Designing an antibody against a plant HMA domain

A tyrosine sits in a loop of the target, an HMA domain-containing protein from flowering plants (Magnoliopsida). Its ring offers a flat surface and a hydroxyl for hydrogen bonding, and the loop runs on into a lysine-rich helix.

The target sequence is: MADMQIVLSGRKIEAQYVEMKVPLYSYGCEKKIKKALLHLKGIHSVQVDYHQQKVTVWGICNREDVLAAVRKKRRAARF

The starting antibody Fv is: VH: EVQLEESGPELVKPGASVKISCKASGYDSDPHYYNWLRQKPGQGLEWIGWVYEDWTSYNEKFKDKATLTADTSSSIVYMHLSSLTSDDNAVYFCTRNKGYRVFAYWGEGTLLTVSS VL: DILMTQTPLSLPVSLGDQASISCRSSQSLLHDDGDSDLEWYLQKPGQSPTLLIYKASDRASGVPDRFSGSGSGTDFTLKISRVEAEDLGVYYCFQSDDLPLTFGAGTKLEVK

In silico complex, binder last:
């Protein structure tokens, strides 16, 4: 019997908007976050609301993966 | 127009702690990132950290020295410096952003003198 | 940490001269749209610093046009076309591309 274990993350991959509160304190940080998110598979658009310190992603994605990508740049980010 | 008023000069003994304040006046609906910077006598500028609402970020060099807090209802931010030594002798500036201009507004600086 | 290296550390000038100050970052500050997260500050004697230039080349409000910033990526220059007495002090370059936020060591502009 194969001992291969498939660890299912329970990840949902679906068409959705993912809204996150993100520290946006410089021109560079905004642009790096947008670039990182647009590189994710299934992401169609990224919108930044500087005044509310929010980033919204639309695409076919897992929302935890999206937040994790932002947190590589800005650890304080949250839903 | 925005003005930042820091608390006055501090003279303290080694081993003590101090809490310096920065009060902002003037209204502005933008996000307000408050930064603290250190300038030792005759030296350059060092970034200590920033506070925005309940978020903080610290330069690792200062994480065991400085604690930043904010009272958003009064537009006052604080920096607590602990276990003071003469190495902490400096002027401490508070700043606030204007959009993505990171240090658009500056306080006058708080002189800290640690002496026995 | 992004290291910011300024040269020279001291720049003696006669009033009316051109002045040029160099800043080099240990990694690129350049973004896909061509902007760089580089700012210049002036600290006059006994005063708090003030913003001169942001995005490497954009002058802050009220800054005279004799100040110009240039460069991108890792190599940046601040030029003063005709130095006036009010321009004396210490100039700092600064990056906000990544945390921790870091400054150059400063360039003191002073009269010969």
């Amino acid at each position: 019997m194969a001992d291969m274990q498939i660890v299912l993350s329970g990840r949902k991959i679906e068409a959705q908007y993912v809204e996150m509160k993100v520290p946006l304190y410089s021109y560079g940080c905004e642009k790096k976050i947008k670039k990182a998110l647009l590189h994710l598979k299934g992401i169609h658009s990224v919108q930044v609301d500087y005044h509310q310190q929010k980033v919204t992603v639309w695409g076919i994605c897992n929302r935890e993966d999206v937040l994790a990508a932002v947190r590589k740049k800005r650890r304080a980010a949250r839903f | 127009e925005v003005q930042l008023e820091e608390s006055g000069p501090e003279l303290v003994k080694p081993g003590a702690s101090v809490k310096i304040s920065c009060k902002a006046s003037g209204y502005d609906s933008d996000p307000h990132y408050y930064n603290w910077l250190r300038q030792k006598p005759g030296q350059g500028l060092e970034w200590i950290g920033w506070v925005y609402e309940d978020w903080t970020s610290y330069n690792e060099k200062f994480k065991d020295k400085a604690t930043l807090t904010a009272d958003t209802s009064s537009s006052i931010v604080y920096m607590h410096l602990s276990s003071l030594t003469s190495d902490d002798n400096a002027v401490y500036f508070c700043t606030r952003n204007k959009g993505y201009r990171v240090f658009a507004y500056w306080g006058e600086g708080t002189l800290l003198t640690v002496s026995s | 940490d992004i290291l910011m290296t300024q040269t020279p550390l001291s720049l003696p000038v006669s009033l009316g001269d051109q002045a040029s100050i160099s800043c080099r970052s240990s990694q690129s500050l350049l973004h896909d749209d061509g902007d760089s997260d580089l700012e210049w500050y002036l600290q006059k004697p006994g005063q708090s610093p003030t913003l001169l230039i942001y995005k490497a080349s954009d002058r802050a409000s009220g800054v005279p046009d004799r100040f110009s910033g240039s460069g991108s990526g890792t190599d940046f220059t601040l030029k003063i076309s005709r130095v006036e007495a009010e321009d004396l002090g210490v100039y700092y370059c600064f990056q906000s591309d990544d945390l921790p936020l870091t400054f150059g060591a400063g360039t003191k502009l002073e009269v010969k």

HC and LC mark the antibody's heavy and light chain residues, numbered sequentially along each chain. Residues without a prefix belong to the target, like our tyrosine, Y25. All structures and outcomes here are computed from models of the interface, not measured. Each step is compared with the baseline, the best design so far.

We begin in CDR-H3, where HC V102 only grazes Y25. Is the binder improved by HC V102→P? It appears not; predicted binding is about the same. Proline makes no lasting contact with the target, but valine probably had little to lose. We keep the starting design.

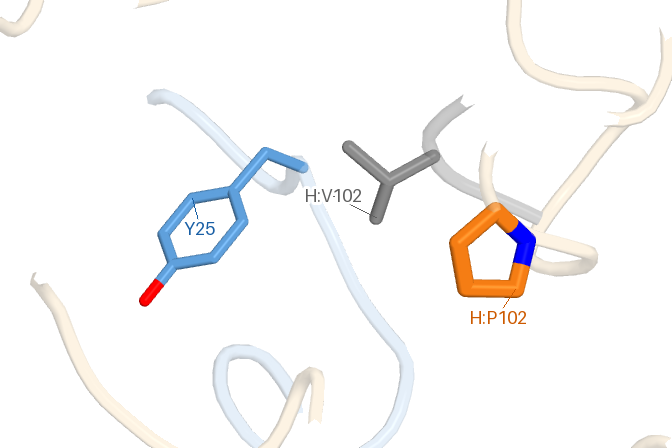
HC V102→P near target Y25, with the old side chain gray, the new one orange and target residues blue. Throughout, dashed lines are the polar contacts of just the one model drawn; only those that persist from model to model count as bonds in the text.

In CDR-L3, LC L99 rests against Y25. If we introduce LC L99→E, does binding go down? No, it is predicted to go up. Glutamate hydrogen-bonds to Y25, while HC W50 and HC V102 settle against the same tyrosine. A carboxylate can accept a bond that leucine cannot, and its charge may suit this basic surface. This becomes the baseline.

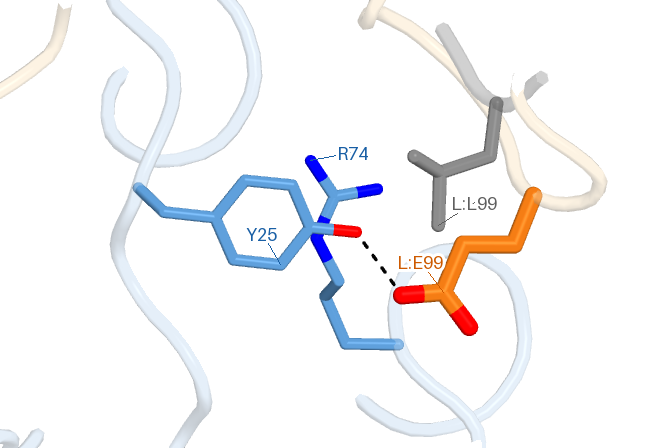
LC L99→E with target Y25 and R74.

HC G99 lies loosely by Y25 and Y50, HC V102 and LC L101 lean on Y25, and LC D32 forms a salt bridge with K35. What do HC G99→Y, HC V102→Q, LC D32→S and LC L101→F together do to the interaction? They loosen it in the model. The new tyrosine engages Y50 and phenylalanine stays on Y25, but glutamine hardly reaches Y25 and serine gives up the salt bridge. Those losses may outweigh the gain, though no single mutation can be blamed. The baseline stands.

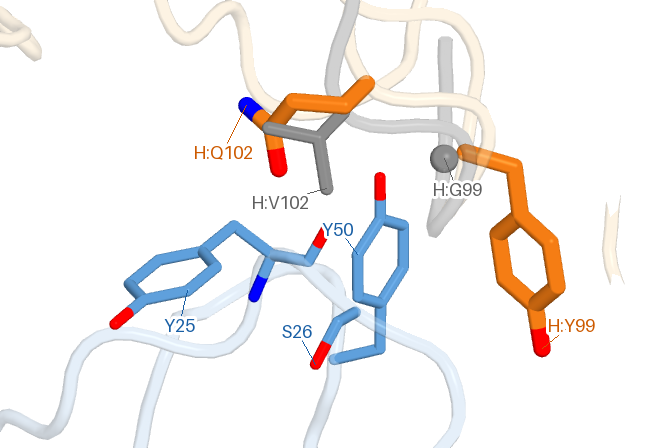
HC G99→Y and HC V102→Q with target Y25, S26 and Y50.

HC Y33, in CDR-H1, touches P23, Y25 and Q53 and hydrogen-bonds to Q53. Is HC Y33→L affinity-enhancing, affinity-reducing or neutral? Neutral, by prediction. Leucine keeps only the Y25 contact, while HC N97 gains a hydrogen bond to Y50. The bond to Q53 seems dispensable here, but the swap earns nothing and is not kept.

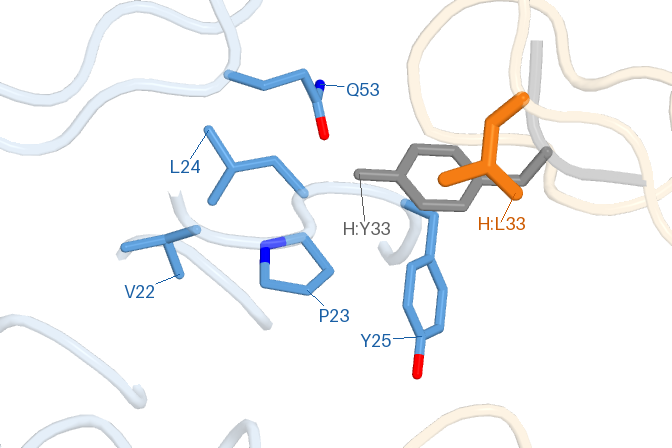
HC Y33→L with target P23, Y25 and Q53.

HC D30 brushes Y50 and H51, and HC Y33 still spans P23, Y25 and Q53. HC D54 pairs with R78, and LC D33 with K31. Is the binder improved by combining HC D30→Q, HC Y33→I, HC D54→E and LC D33→Y? It appears not; predicted binding worsens. The antibody shifts on the target. Isoleucine lies against P23, L24 and Y25, but the other new residues make little or no contact. Losing both aspartates' salt bridges is a plausible cost, even though HC E53 takes over R78. We discard the set.

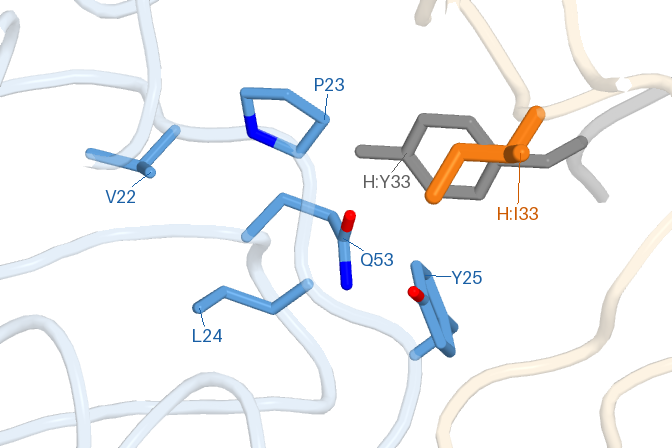
HC Y33→I with target P23, L24, Y25 and Q53.

HC D30 remains in faint contact with Y50 and H51. If we introduce HC D30→P, does binding go down? No, it holds steady in the model. Proline just skims H51, and the neighboring HC P31 loses its contact there. This edge of the interface probably contributes little, and the baseline is unchanged.

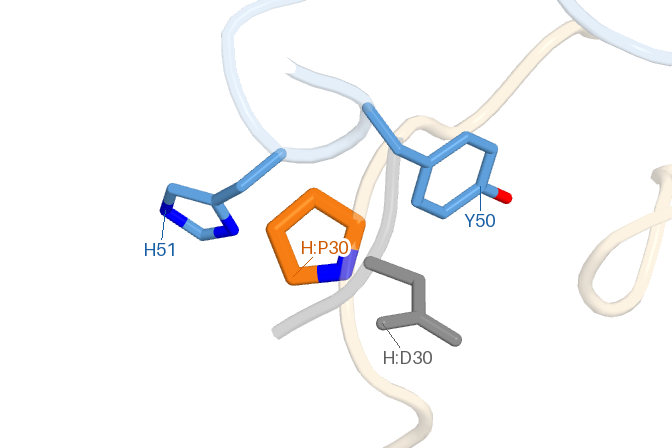
HC D30→P with target Y50 and H51.

LC E99 hydrogen-bonds to Y25. What does LC E99→Q do to the interaction? It is predicted to loosen it. Glutamine keeps the hydrogen bond, yet HC V102 slips off Y25, and LC D32 and LC D33 pack less closely with the helix lysines. Since the two side chains are similar in shape, the negative charge probably matters, perhaps by strengthening the bond or attracting nearby R74. Glutamate stays.

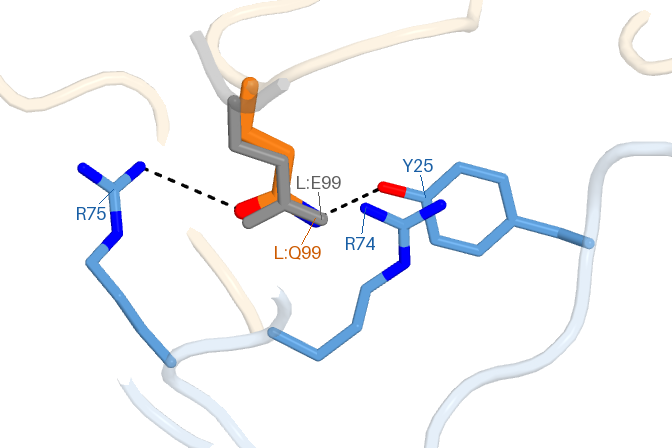
LC E99→Q with target Y25, R74 and R75.

In CDR-L1, LC H31 lies against Y27, G28 and K31 and hydrogen-bonds to the G28 backbone. How would you classify the effect of LC H31→Y on affinity? Enhancing, the model predicts. Tyrosine loses the hydrogen bond but keeps the packing and extends it to K32. A larger ring likely suits the flat patch at glycine and the hydrocarbon stems of the lysines. We carry it forward.

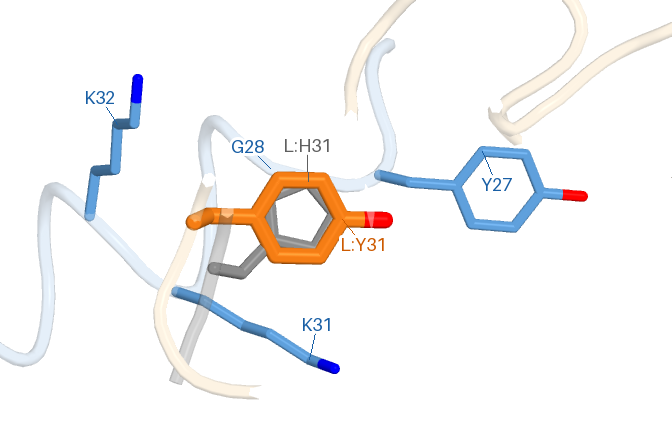
LC H31→Y with target Y27, G28, K31 and K32.

HC W55, in CDR-H2, covers K21, V22, P23, A76 and R78 and hydrogen-bonds to the A76 backbone. Is the binder improved by HC W55→S? It appears not; predicted binding hardly changes. Serine retains only a glancing touch on A76. HC Y52 now meets Q53 and HC E53 pairs with K21, which may compensate, but the contacts do not fully explain why so much can be lost so cheaply. Tryptophan remains.

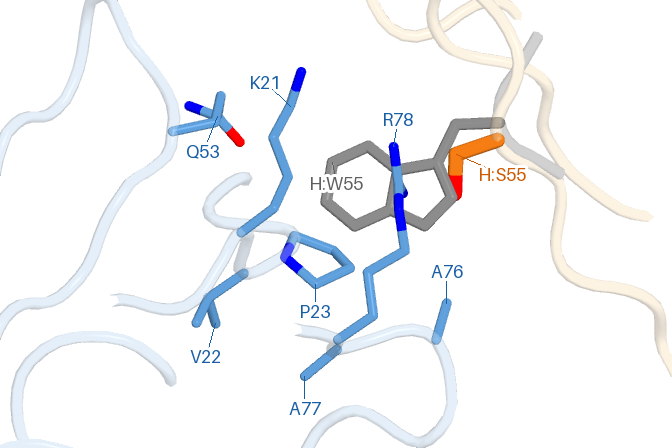
HC W55→S with target K21, P23, A76 and R78.

HC V102 now sits against Y25. If we introduce HC V102→W, does binding go down? Yes, it is predicted to drop. Tryptophan also touches Y25, but HC Y33 loses its place there and the LC D98 salt bridge to K73 disappears. The bulky ring may crowd its neighbors where compact valine and proline fit. We keep valine.

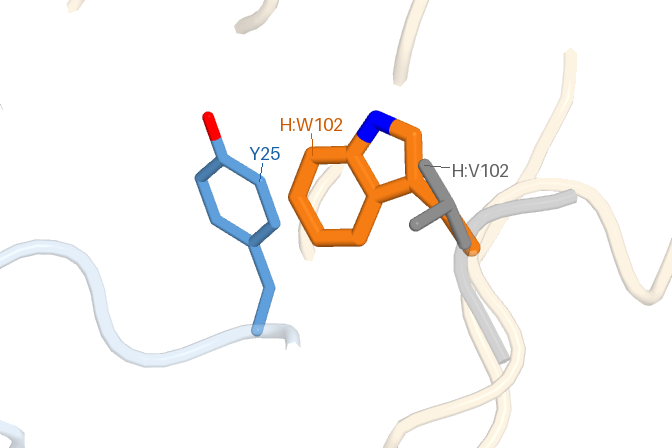
HC V102→W with target Y25.

HC Y33 still contacts P23 and Y25 and bonds to Q53. What does HC Y33→T do to the interaction? The model says it loosens it. Threonine has no stable contact with the target, and CDR-L3 loses its links to K73. Leucine was tolerated and still reached Y25, so threonine may be too short and polar to fill this space. The baseline holds.

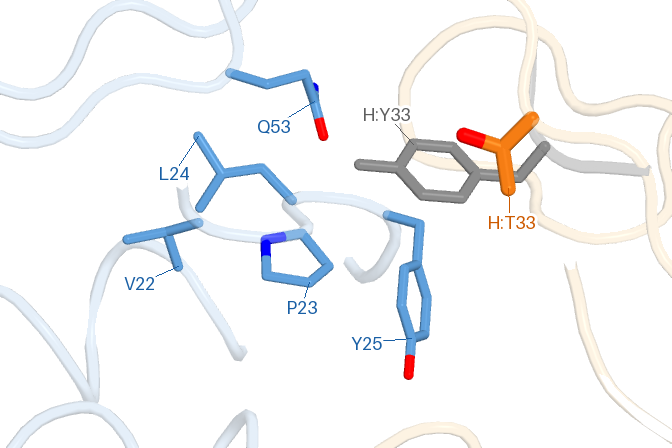
HC Y33→T with target P23, Y25 and Q53.

HC Y33 touches P23, Y25 and Q53, HC N97 grazes Y25 and Y50, HC V102 rests on Y25, and HC A104 is out of contact. Is the combination of HC Y33→L, HC N97→Q, HC V102→P and HC A104→D affinity-enhancing, affinity-reducing or neutral? Affinity-enhancing, by prediction. Glutamine hydrogen-bonds to the L24 backbone and lies against Y25, as does proline. Leucine only brushes Q53, and aspartate stays clear of the target. The smaller leucine may make room for the longer glutamine. Leucine and proline were each neutral on earlier baselines, but nothing isolates the source of the gain. All four join the baseline.

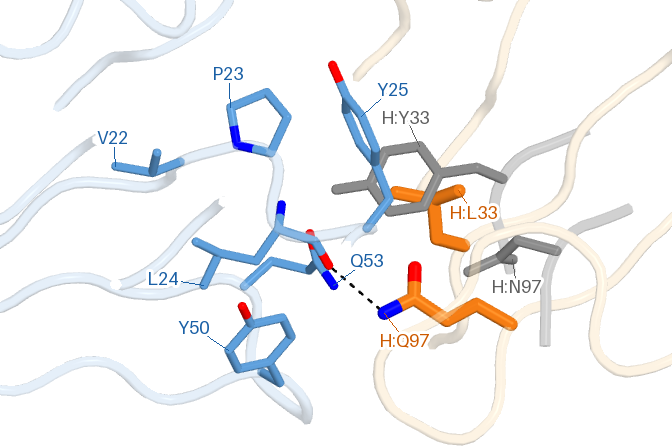
HC Y33→L and HC N97→Q with target L24, Y25 and Q53.

LC D97 forms a salt bridge with K32, and its backbone hydrogen-bonds to K32 and R74. Is the binder improved by LC D97→Y? It appears not; predicted binding stays about level. The backbone bonds survive and the ring lies along K32, while LC D32 and LC D33 gain salt bridges to K35 and K31. These contacts probably offset the lost charge pair. Aspartate stays.

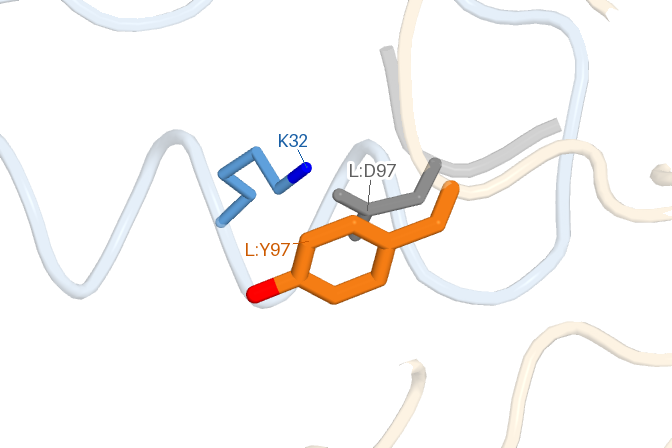
LC D97→Y with target K32.

LC D97 thus keeps its salt bridge and backbone bonds. If we introduce LC D97→P, does binding go down? Yes, it drops in the model. The backbone bonds again survive, but proline offers K32 neither charge nor packing, and LC Y31 loses contact with K31 and K32. This position seems to need a side chain that engages the lysine. We reject the mutation.

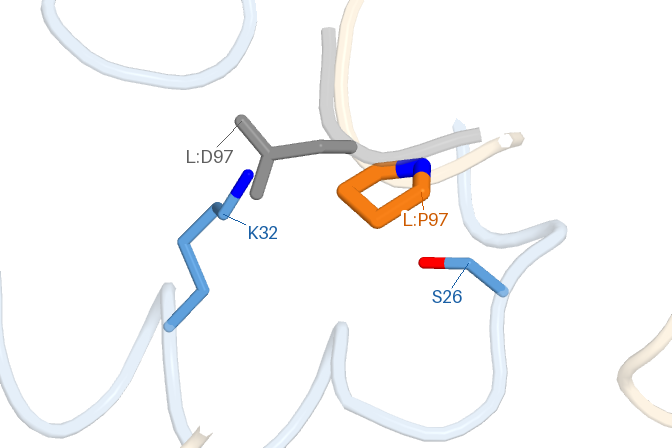
LC D97→P with target S26 and K32.

HC D54 pairs with R78, HC P102 rests on Y25, and LC K55 lies against Y27. HC Y100 touches Y27 and Y50 and bonds backbone to backbone with S26 and Y27. What do HC D54→E, HC Y100→V, HC P102→F and LC K55→V do to the interaction? They are predicted to loosen it greatly. Much of the packing persists, but the R78 salt bridge, the backbone pairing and a hydrogen bond from HC R101 to Y27 all vanish. CDR-H3 may have lost its fit to the target loop, although the mutations cannot be judged separately. None is kept.

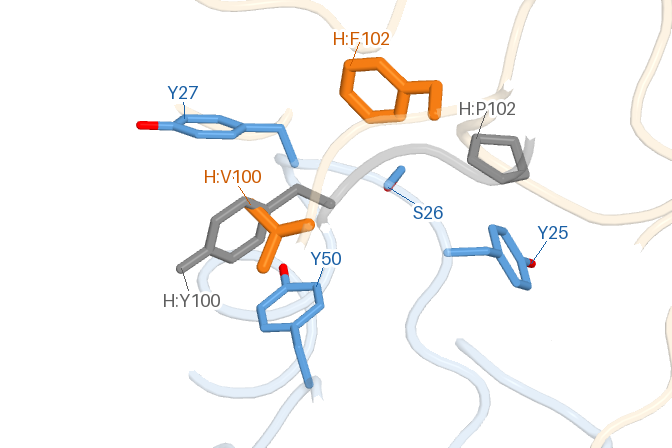
HC Y100→V and HC P102→F with target Y25, S26, Y27 and Y50.

LC Y31 covers Y27, G28, K31 and K32. Where does LC Y31→W fall, as enhancing, reducing or neutral for affinity? Neutral, according to the prediction. Tryptophan keeps Y27, G28 and K31 but misses K32. Extra ring area seems to buy nothing, so tyrosine stays.

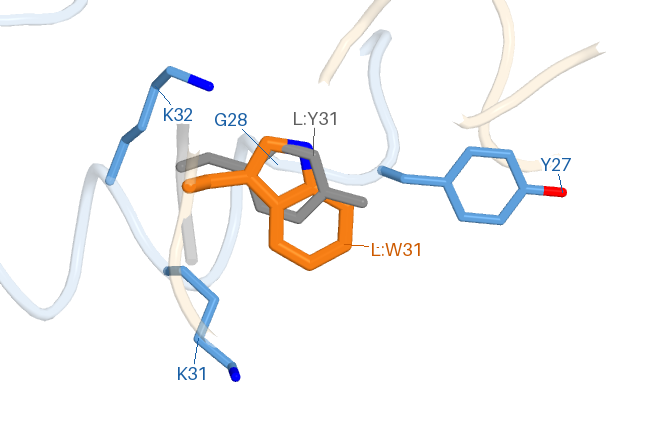
LC Y31→W with target Y27, G28, K31 and K32.

The best design carries LC L99→E, LC H31→Y, HC Y33→L, HC N97→Q, HC V102→P and HC A104→D. Its interface is modelled with confidence, and it is predicted to bind far better than the starting antibody.

Its sequence is: VH: EVQLEESGPELVKPGASVKISCKASGYDSDPHLYNWLRQKPGQGLEWIGWVYEDWTSYNEKFKDKATLTADTSSSIVYMHLSSLTSDDNAVYFCTRQKGYRPFDYWGEGTLLTVSS VL: DILMTQTPLSLPVSLGDQASISCRSSQSLLYDDGDSDLEWYLQKPGQSPTLLIYKASDRASGVPDRFSGSGSGTDFTLKISRVEAEDLGVYYCFQSDDEPLTFGAGTKLEVK

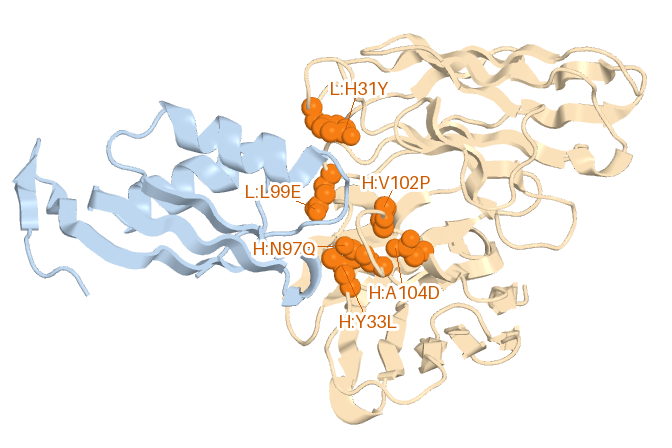
The final complex, with the target pale blue, the binder pale orange and side chains that differ from the start as orange spheres.

So what does this target want from a binder? The predictions favor a close fit around the loop from L24 to Y27. Near Y25, they prefer glutamate at LC 99 to leucine or glutamine, and compact valine or proline at HC 102. HC 33 accepts tyrosine or leucine, the latter appearing in the best design beside a glutamine at HC 97 that reaches the L24 backbone. HC Y100 pairs with the loop's backbone and looks worth preserving, though it was never changed alone.

On the helix, the predictions favor a large aromatic ring at LC 31 over G28 and the lysines, and aspartate or tyrosine at LC 97 to engage K32. HC 30 and HC 55 look more forgiving. Avoid tryptophan at HC 102, threonine at HC 33 and proline at LC 97. Be cautious, too, about altering the aspartates that face the lysines and R78, since each combination that did so was predicted to bind more weakly.